# Substitutions in a nanobody against Bacteroidales LolA

The target is the outer membrane lipoprotein carrier protein LolA from Bacteroidales: MKRLYILFITAILLCTALSAQEADIRKVAERYKGINTFTTTVIRTKHHAAVAEDAVTKGKFHFMQPNEAYMTFNEGKDMLIMDNGVFTMINDGQESIAKGVTHKQFEVLLIVLKNLLSSDSDSTDIKEVADMEITKQGNLCALTITPIIPDAKAKRRMMFTSFVLTIDIQSSEFKGLRMNEKGKNYTQYDFSD

The starting binder is a 126-residue nanobody, numbered sequentially rather than by an antibody scheme: QVQLVESGGGLVQAGDSLRLSCAASGRINRAYDPGWFRQALGKEREFVAVINGLDGSTYYTDSVKGRFTISRDNAKNTVYLQMNSLKPEDTAVYYCARLRPPDDPGSYDPSNALYWGQGTQVTVSS

Here is the predicted structure of the unmutated complex.
Amino acid sequence: MKRLYILFITAILLCTALSAQEADIRKVAERYKGINTFTTTVIRTKHHAAVAEDAVTKGKFHFMQPNEAYMTFNEGKDMLIMDNGVFTMINDGQESIAKGVTHKQFEVLLIVLKNLLSSDSDSTDIKEVADMEITKQGNLCALTITPIIPDAKAKRRMMFTSFVLTIDIQSSEFKGLRMNEKGKNYTQYDFSD
Amino acid sequence: QVQLVESGGGLVQAGDSLRLSCAASGRINRAYDPGWFRQALGKEREFVAVINGLDGSTYYTDSVKGRFTISRDNAKNTVYLQMNSLKPEDTAVYYCARLRPPDDPGSYDPSNALYWGQGTQVTVSS
Repeated sequence: MKRLYILFITAILLCTALSAQEADIRKVAERYKGINTFTTTVIRTKHHAAVAEDAVTKGKFHFMQPNEAYMTFNEGKDMLIMDNGVFTMINDGQESIAKGVTHKQFEVLLIVLKNLLSSDSDSTDIKEVADMEITKQGNLCALTITPIIPDAKAKRRMMFTSFVLTIDIQSSEFKGLRMNEKGKNYTQYDFSD
Repeated sequence: QVQLVESGGGLVQAGDSLRLSCAASGRINRAYDPGWFRQALGKEREFVAVINGLDGSTYYTDSVKGRFTISRDNAKNTVYLQMNSLKPEDTAVYYCARLRPPDDPGSYDPSNALYWGQGTQVTVSS
């Protein structure tokens, strides 16, 4: 009786807390409603656990409705490009198109971003493609996205382990994107307007 | 993989007009800026004109401002260079390119090019 009642109360509180956080996150779609293009400054921080100092670079982020975005750094020598579901990386001037499991991971990130920007989508249940966790610290809401990769061989070849989207719930704006890698390495993108 | 093909070059007289076209074999994302360079005999390849792939802003080298106009047709994956009031010093091989955006707008050079066309000769006789 006591254990069941405690579990029932816990489930109600978890459900209401999740609904409140979802409501705050859903305001993102309204904040960006009607914006066909935008450009912002981005700060890229590359962290490698074996290196004492992070590599920090300033660049630009561009978004164009419906399905185009890119970030550019170092005179265009480093870029991450999304164009209608195709993900292209430029590293030191060398172009490569994401394939296999890396493409799948970017695709999951895109599905989540589209869901946030479109208010509601009929396409894909996010829980079928990713494990999601929402945490809140002050005005910042962190949405951790862990793509579901069932194939163990593909999982060993993953470039990323998770993505973290940071949203300011007061302004309803995207503030950051982290791409976590193996070995506690990561790339952090911080957006400023 | 993506190929750029120039057309429209030729021999013309000073004061004439000429329109160059550059067709892409496949879709190129708007992250890359379409542009034109030229190389006169014995000289290095130099910037002529570019369109910012995002906002459509145009930039020109000083010697062609007011005479040359860059434009594009996104439906055809084609970029144009309208060259008016041609001068003998415009004689060159003209190359279309797709450029990685530089940090400073209007500061394009050949090292920004990701894709080049094969070139088309423009000869302007006096």

The site lies across several target strands and their connecting loops. Target H62, M64, Y70, M79, I81 and I90 offer surface for close packing, while E68, E75, D83 and E95 supply negative charge. The nanobody meets it with all three of its binding loops, CDR1, CDR2 and CDR3.

None of these nanobodies has been made or assayed, so every structure and binding outcome is a prediction. Each variant carries two substitutions and is compared with the reference, the best design so far, which is initially the starting nanobody.

## N29F and R30P

This CDR1 variant is predicted to bind far worse. In the reference, binder N29 rests against target D83, while R30 lies on M64 and forms a salt bridge with E68. The variant cannot be placed reliably, so its contacts are unknown. Proline cannot supply that salt bridge, and phenylalanine is an awkward neighbour for a carboxylate, so either could contribute.

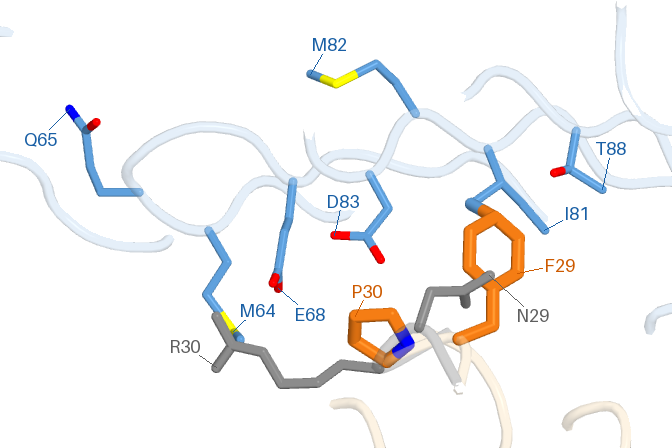
N29F and R30P near target M64, E68 and D83, with old side chains gray, new ones orange and target residues blue. These views use one predicted model apiece and draw its polar contacts as dashes; the discussion ignores those that don't recur across predictions.

## D103Q and L114K

These CDR3 substitutions give a large predicted loss. Binder D103 hydrogen-bonds with target E75 despite their like charges, and L114 leans on E95. Removing one negative charge and adding a positive one sounds sensible against two glutamates, yet no dependable complex emerges. Charge alone does not explain this result.

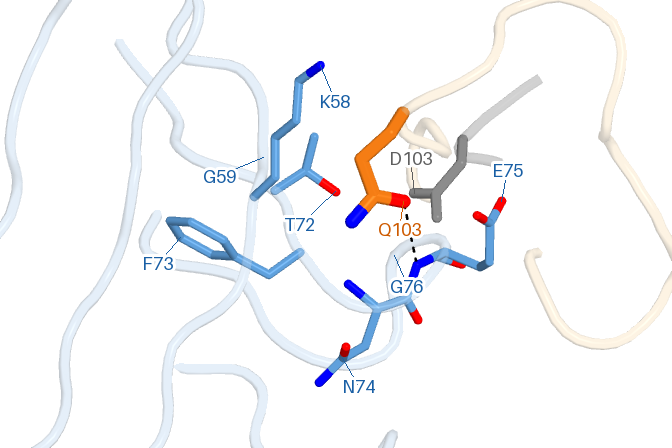
D103Q near target N74, E75 and G76.

## R27N and D103K

The variant comes out behind in the prediction, though less drastically. Binder R27 in CDR1 forms salt bridges with target E68 and D83, which neutral asparagine cannot do. Lysine at 103 could in principle pair with target E75, but the binding arrangement is too uncertain to show whether it does.

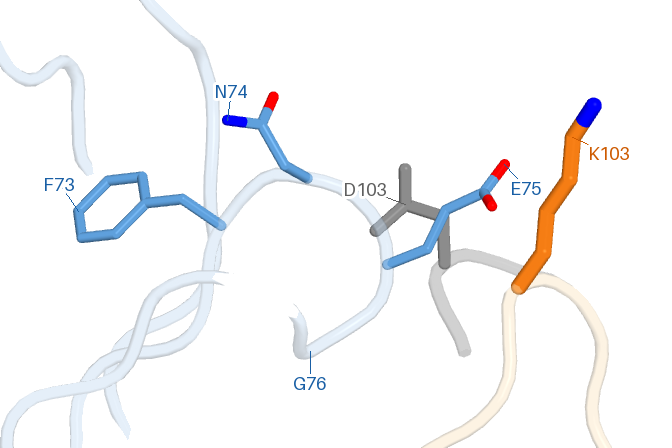
D103K beside the target stretch from F73 to G76.

## N29Y and D104S

Here the prediction falls far behind, with no trustworthy placement. Binder N29 sits against target D83, whereas D104 in CDR3 only grazes E75. Tyrosine may be too bulky at 29, although serine at 104 could also alter how CDR3 folds.

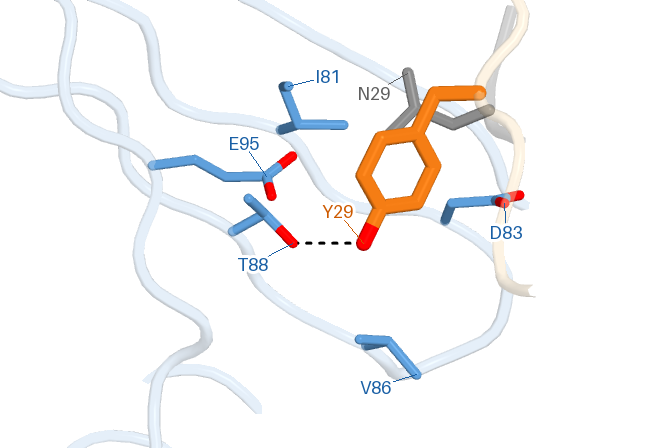
N29Y near target I81, D83 and T88.

## L54I and P102Y

This pair is predicted to bind much worse. Binder L54 in CDR2 nestles against target H62, M64 and Y70, and P102 in CDR3 brushes E75. Isoleucine stays hydrophobic but branches closer to the backbone, while tyrosine replaces a small, rigid residue with a large aromatic one. The new contacts are unresolved, and neither substitution can be singled out.

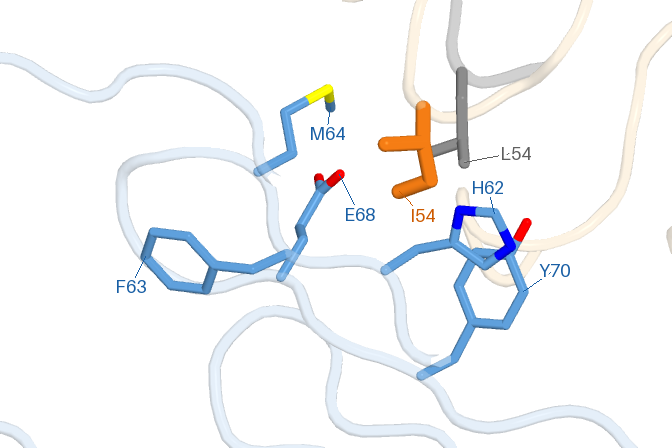
L54I near target H62, M64 and Y70.

## R100F and P101K

A large predicted loss follows this CDR3 change. Binder R100 hydrogen-bonds to the backbone of target G76 and lies along M79 and I90. P101 touches target T72 and M79 and shares a main-chain hydrogen bond with G76. The variant finds no convincing position, perhaps because phenylalanine lacks arginine's hydrogen-bonding tip and lysine lacks proline's restraint on the loop.

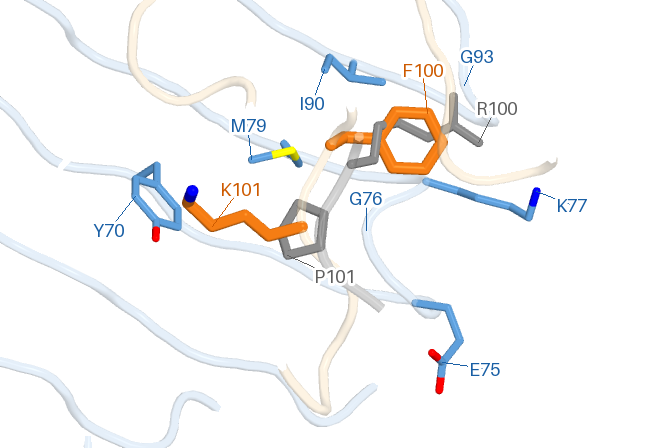
R100F and P101K near target G76, M79 and I90.

## R100D and P101L

This variant also comes out far behind in the prediction, with its placement uncertain. Aspartate is too short to copy the reach of binder R100 and brings negative charge to an acidic site. Leucine keeps 101 hydrophobic, but may not hold the backbone against target G76 as proline does.

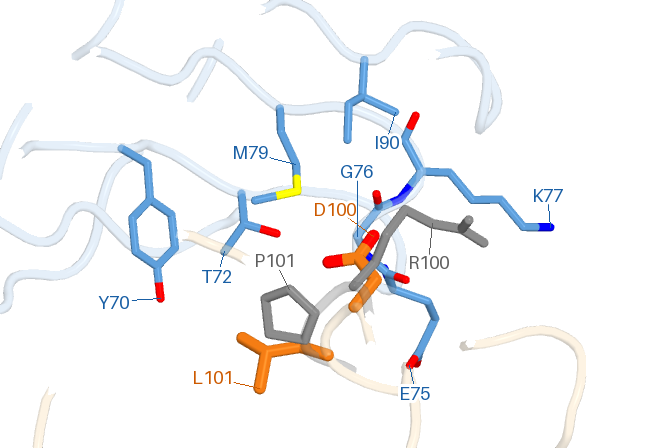
R100D and P101L laid onto the earlier design's pose, near target T72, G76 and M79.

## Y32H and D104L

Predicted binding is much worse. Binder Y32 in CDR1 covers target I81 and I90 and hydrogen-bonds to E95, suiting a spot where hydrophobic surface borders an acid. The smaller histidine may not span both, while leucine at 104 puts a greasy side chain near target E75. With no reliable complex, both explanations remain tentative.

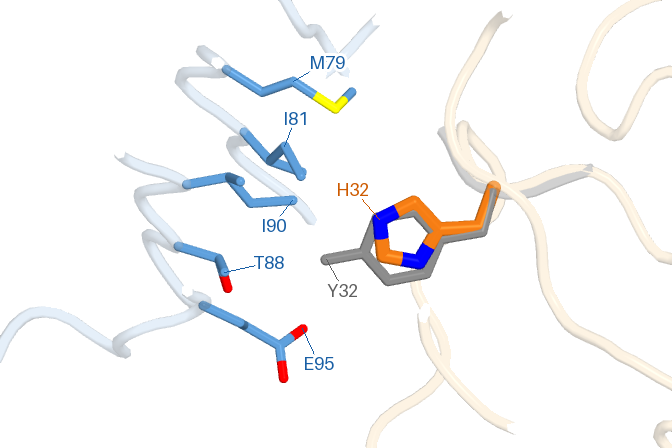
Y32H laid onto the earlier design's pose, near target I81, I90 and E95.

## R30K and D103Y

The result is a large predicted loss, and the interface is left undefined. Lysine keeps the charge with which binder R30 meets target E68, but lacks arginine's flat, multiply hydrogen-bonding end. Tyrosine at 103 adds bulk beside target E75. All three replacements of binder D103 so far belong to losing variants, though always alongside another change.

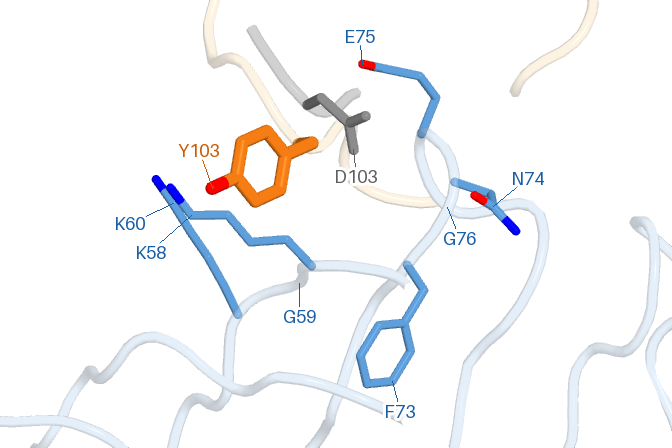
D103Y near target K58, N74 and E75.

## R100I and P102Y

This combination lands far behind in the prediction, without a credible binding arrangement. Isoleucine might suit target M79 and I90, but its side chain cannot hydrogen-bond to G76 as binder R100 does. P102Y has already appeared in a losing variant and could equally be responsible.

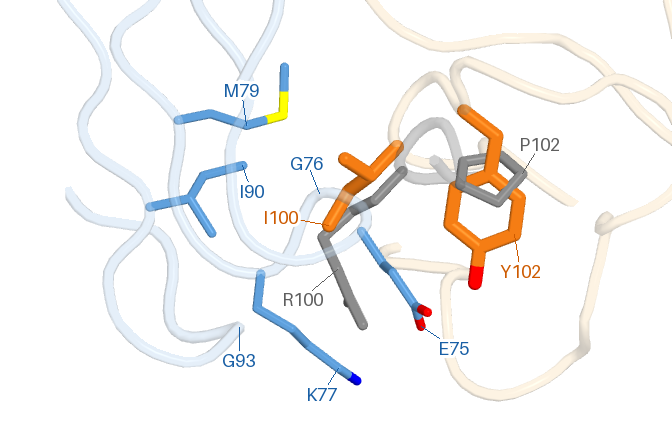
R100I and P102Y near target E75, G76 and M79.

## G53R and L54I

This CDR2 variant is predicted to bind far better and becomes the reference. Binder G53 has no consistent contact with the target, whereas R53 forms a salt bridge with E68. I54 keeps leucine's contacts with target H62 and Y70 but gives up M64. In CDR1, binder R27 gains contact with target V86, and R30 leaves M64 for D83, hydrogen-bonding to it through its own backbone.

The added salt bridge is an attractive explanation, but G53R is not tried alone. L54I has now appeared in both a loss and a gain, so its earlier showing cannot be read as a verdict on isoleucine.

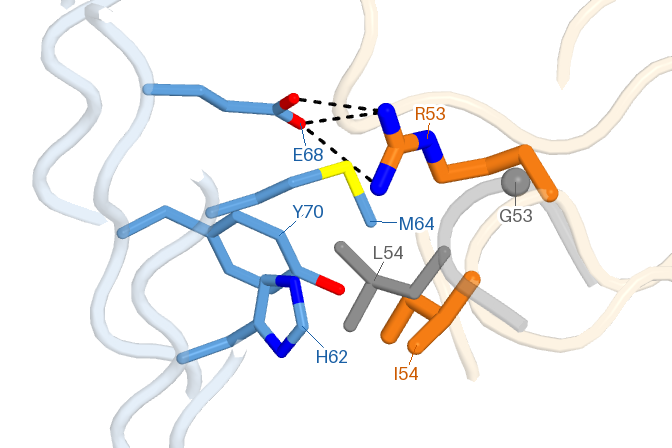
G53R and L54I near target H62, M64, E68 and Y70.

## Y32S and Y115R

Against the new reference, this is a large predicted loss. Binder Y32 and Y115, in CDR1 and CDR3, both hydrogen-bond to target E95. Serine keeps a hydroxyl but lacks the ring that carries it outward and covers target I81 and I90. Arginine at 115 could pair with E95, but the model is too uncertain to show any such compensation.

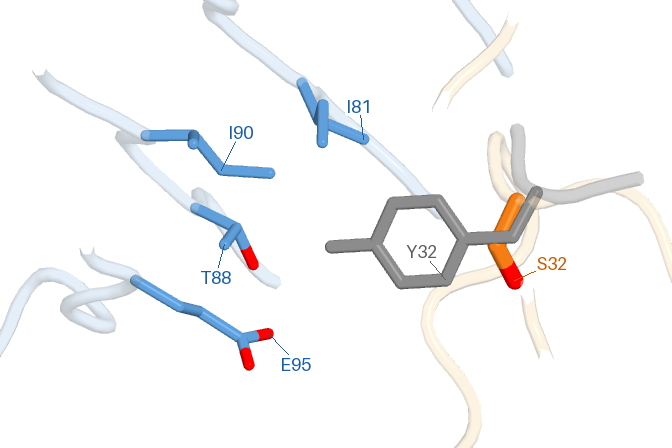
Y32S near target I81, I90 and E95.

## A31V and P102L

The variant comes out well behind in the prediction, by a large margin. In CDR1, binder V31 keeps alanine's contacts with target Y70 and I81 and adds E68, while L102, like proline, only skims E75. Elsewhere, binder N29 loses contact with target I81, and D103 loses its hydrogen bonds with E75. The added bulk may displace neighbouring residues, costing more than the extra contact provides.

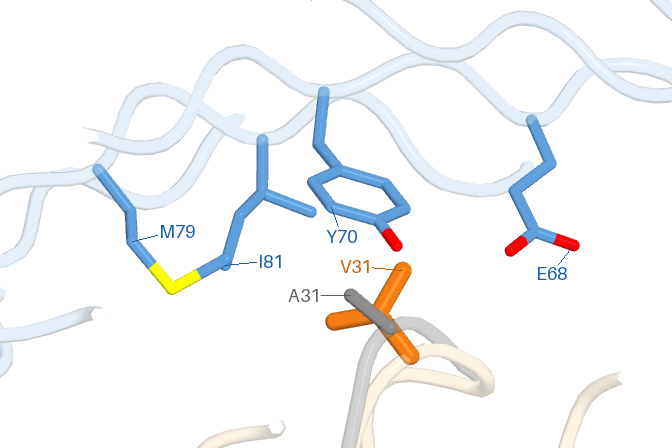
A31V near target E68, Y70 and I81.

## N52T and P102I

This pair comes out ahead in the prediction and becomes the reference, retaining G53R and L54I. Neither asparagine nor threonine at binder position 52 in CDR2 contacts the target consistently, but I102 settles against E75 where proline only brushed it. Binder Y32 and Y115 now press against target E95, and R100 against K77. In exchange, binder R27 loses its salt bridge with target D83, and D103 its hydrogen bond to the E75 backbone.

Isoleucine's early branch may fit position 102 better than leucine or tyrosine does, but T52 could be helping indirectly by shaping CDR2.

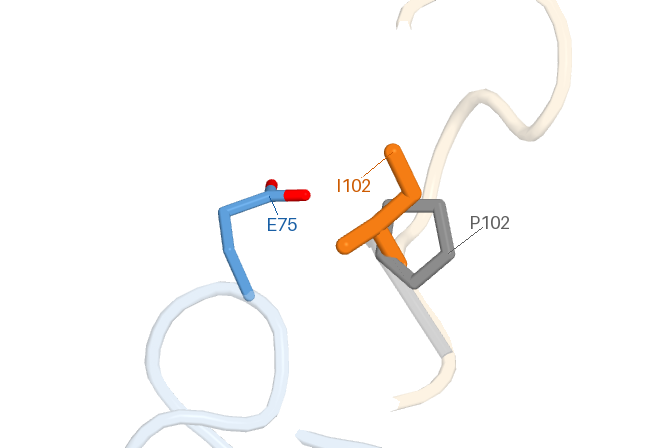
P102I beside target E75.

## A31Y and P101F

These aromatic substitutions are predicted to bind far worse, and no firm placement emerges. Binder A31 sits against target Y70, while P101 touches M79 and shares its main-chain hydrogen bond with G76. Large rings may crowd both positions, and phenylalanine also removes proline's backbone restraint.

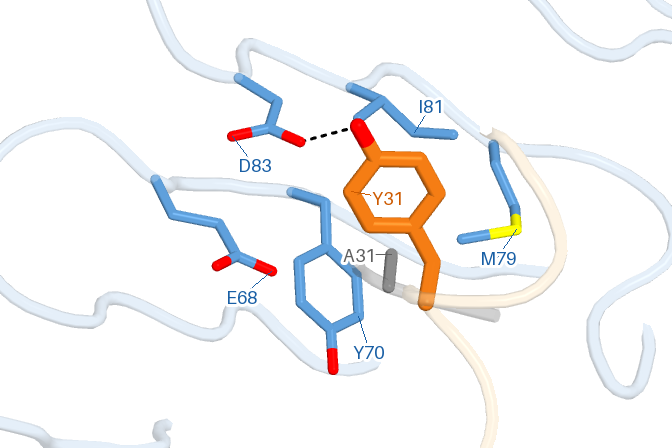
A31Y near target E68, Y70 and I81.

## The resulting design

The best design carries N52T, G53R, L54I and P102I: QVQLVESGGGLVQAGDSLRLSCAASGRINRAYDPGWFRQALGKEREFVAVITRIDGSTYYTDSVKGRFTISRDNAKNTVYLQMNSLKPEDTAVYYCARLRPIDDPGSYDPSNALYWGQGTQVTVSS

It is predicted to bind far better than the starting nanobody, and its interface is modelled with confidence.

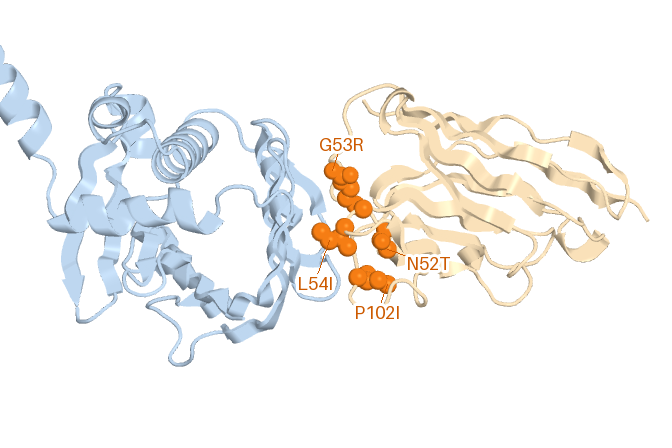
The whole final complex, with the target pale blue, the binder pale orange and side chains that differ from the start as orange spheres.

## What this target wants

The predictions favor arginines facing the acidic patch at target E68 and D83. In the final model, binder R30 forms salt bridges with both, R53 pairs with E68, and R27 hydrogen-bonds to the D83 backbone. Beside them, hydrophobic I54 covers target H62 and M64, small A31 fits against Y70, and polar N29 hydrogen-bonds to T88. Tyrosines at binder 32 and 115 offer both ring surface and hydrogen bonds to target E95, with Y32 also covering I81 and I90.

Along the target's E75 to K77 stretch, the predictions favor a long arginine at binder 100, proline at 101, isoleucine at 102 and aspartate at 103. P101 and D103 both hydrogen-bond through their backbones, suggesting that loop shape matters here as well as charge.

They disfavor variants that enlarge binder 29 or 31, shrink Y32, remove the CDR1 arginines or replace R100, P101 or D103. Because every substitution comes with a partner, these preferences rest on combinations, and the contribution of each position remains an inference.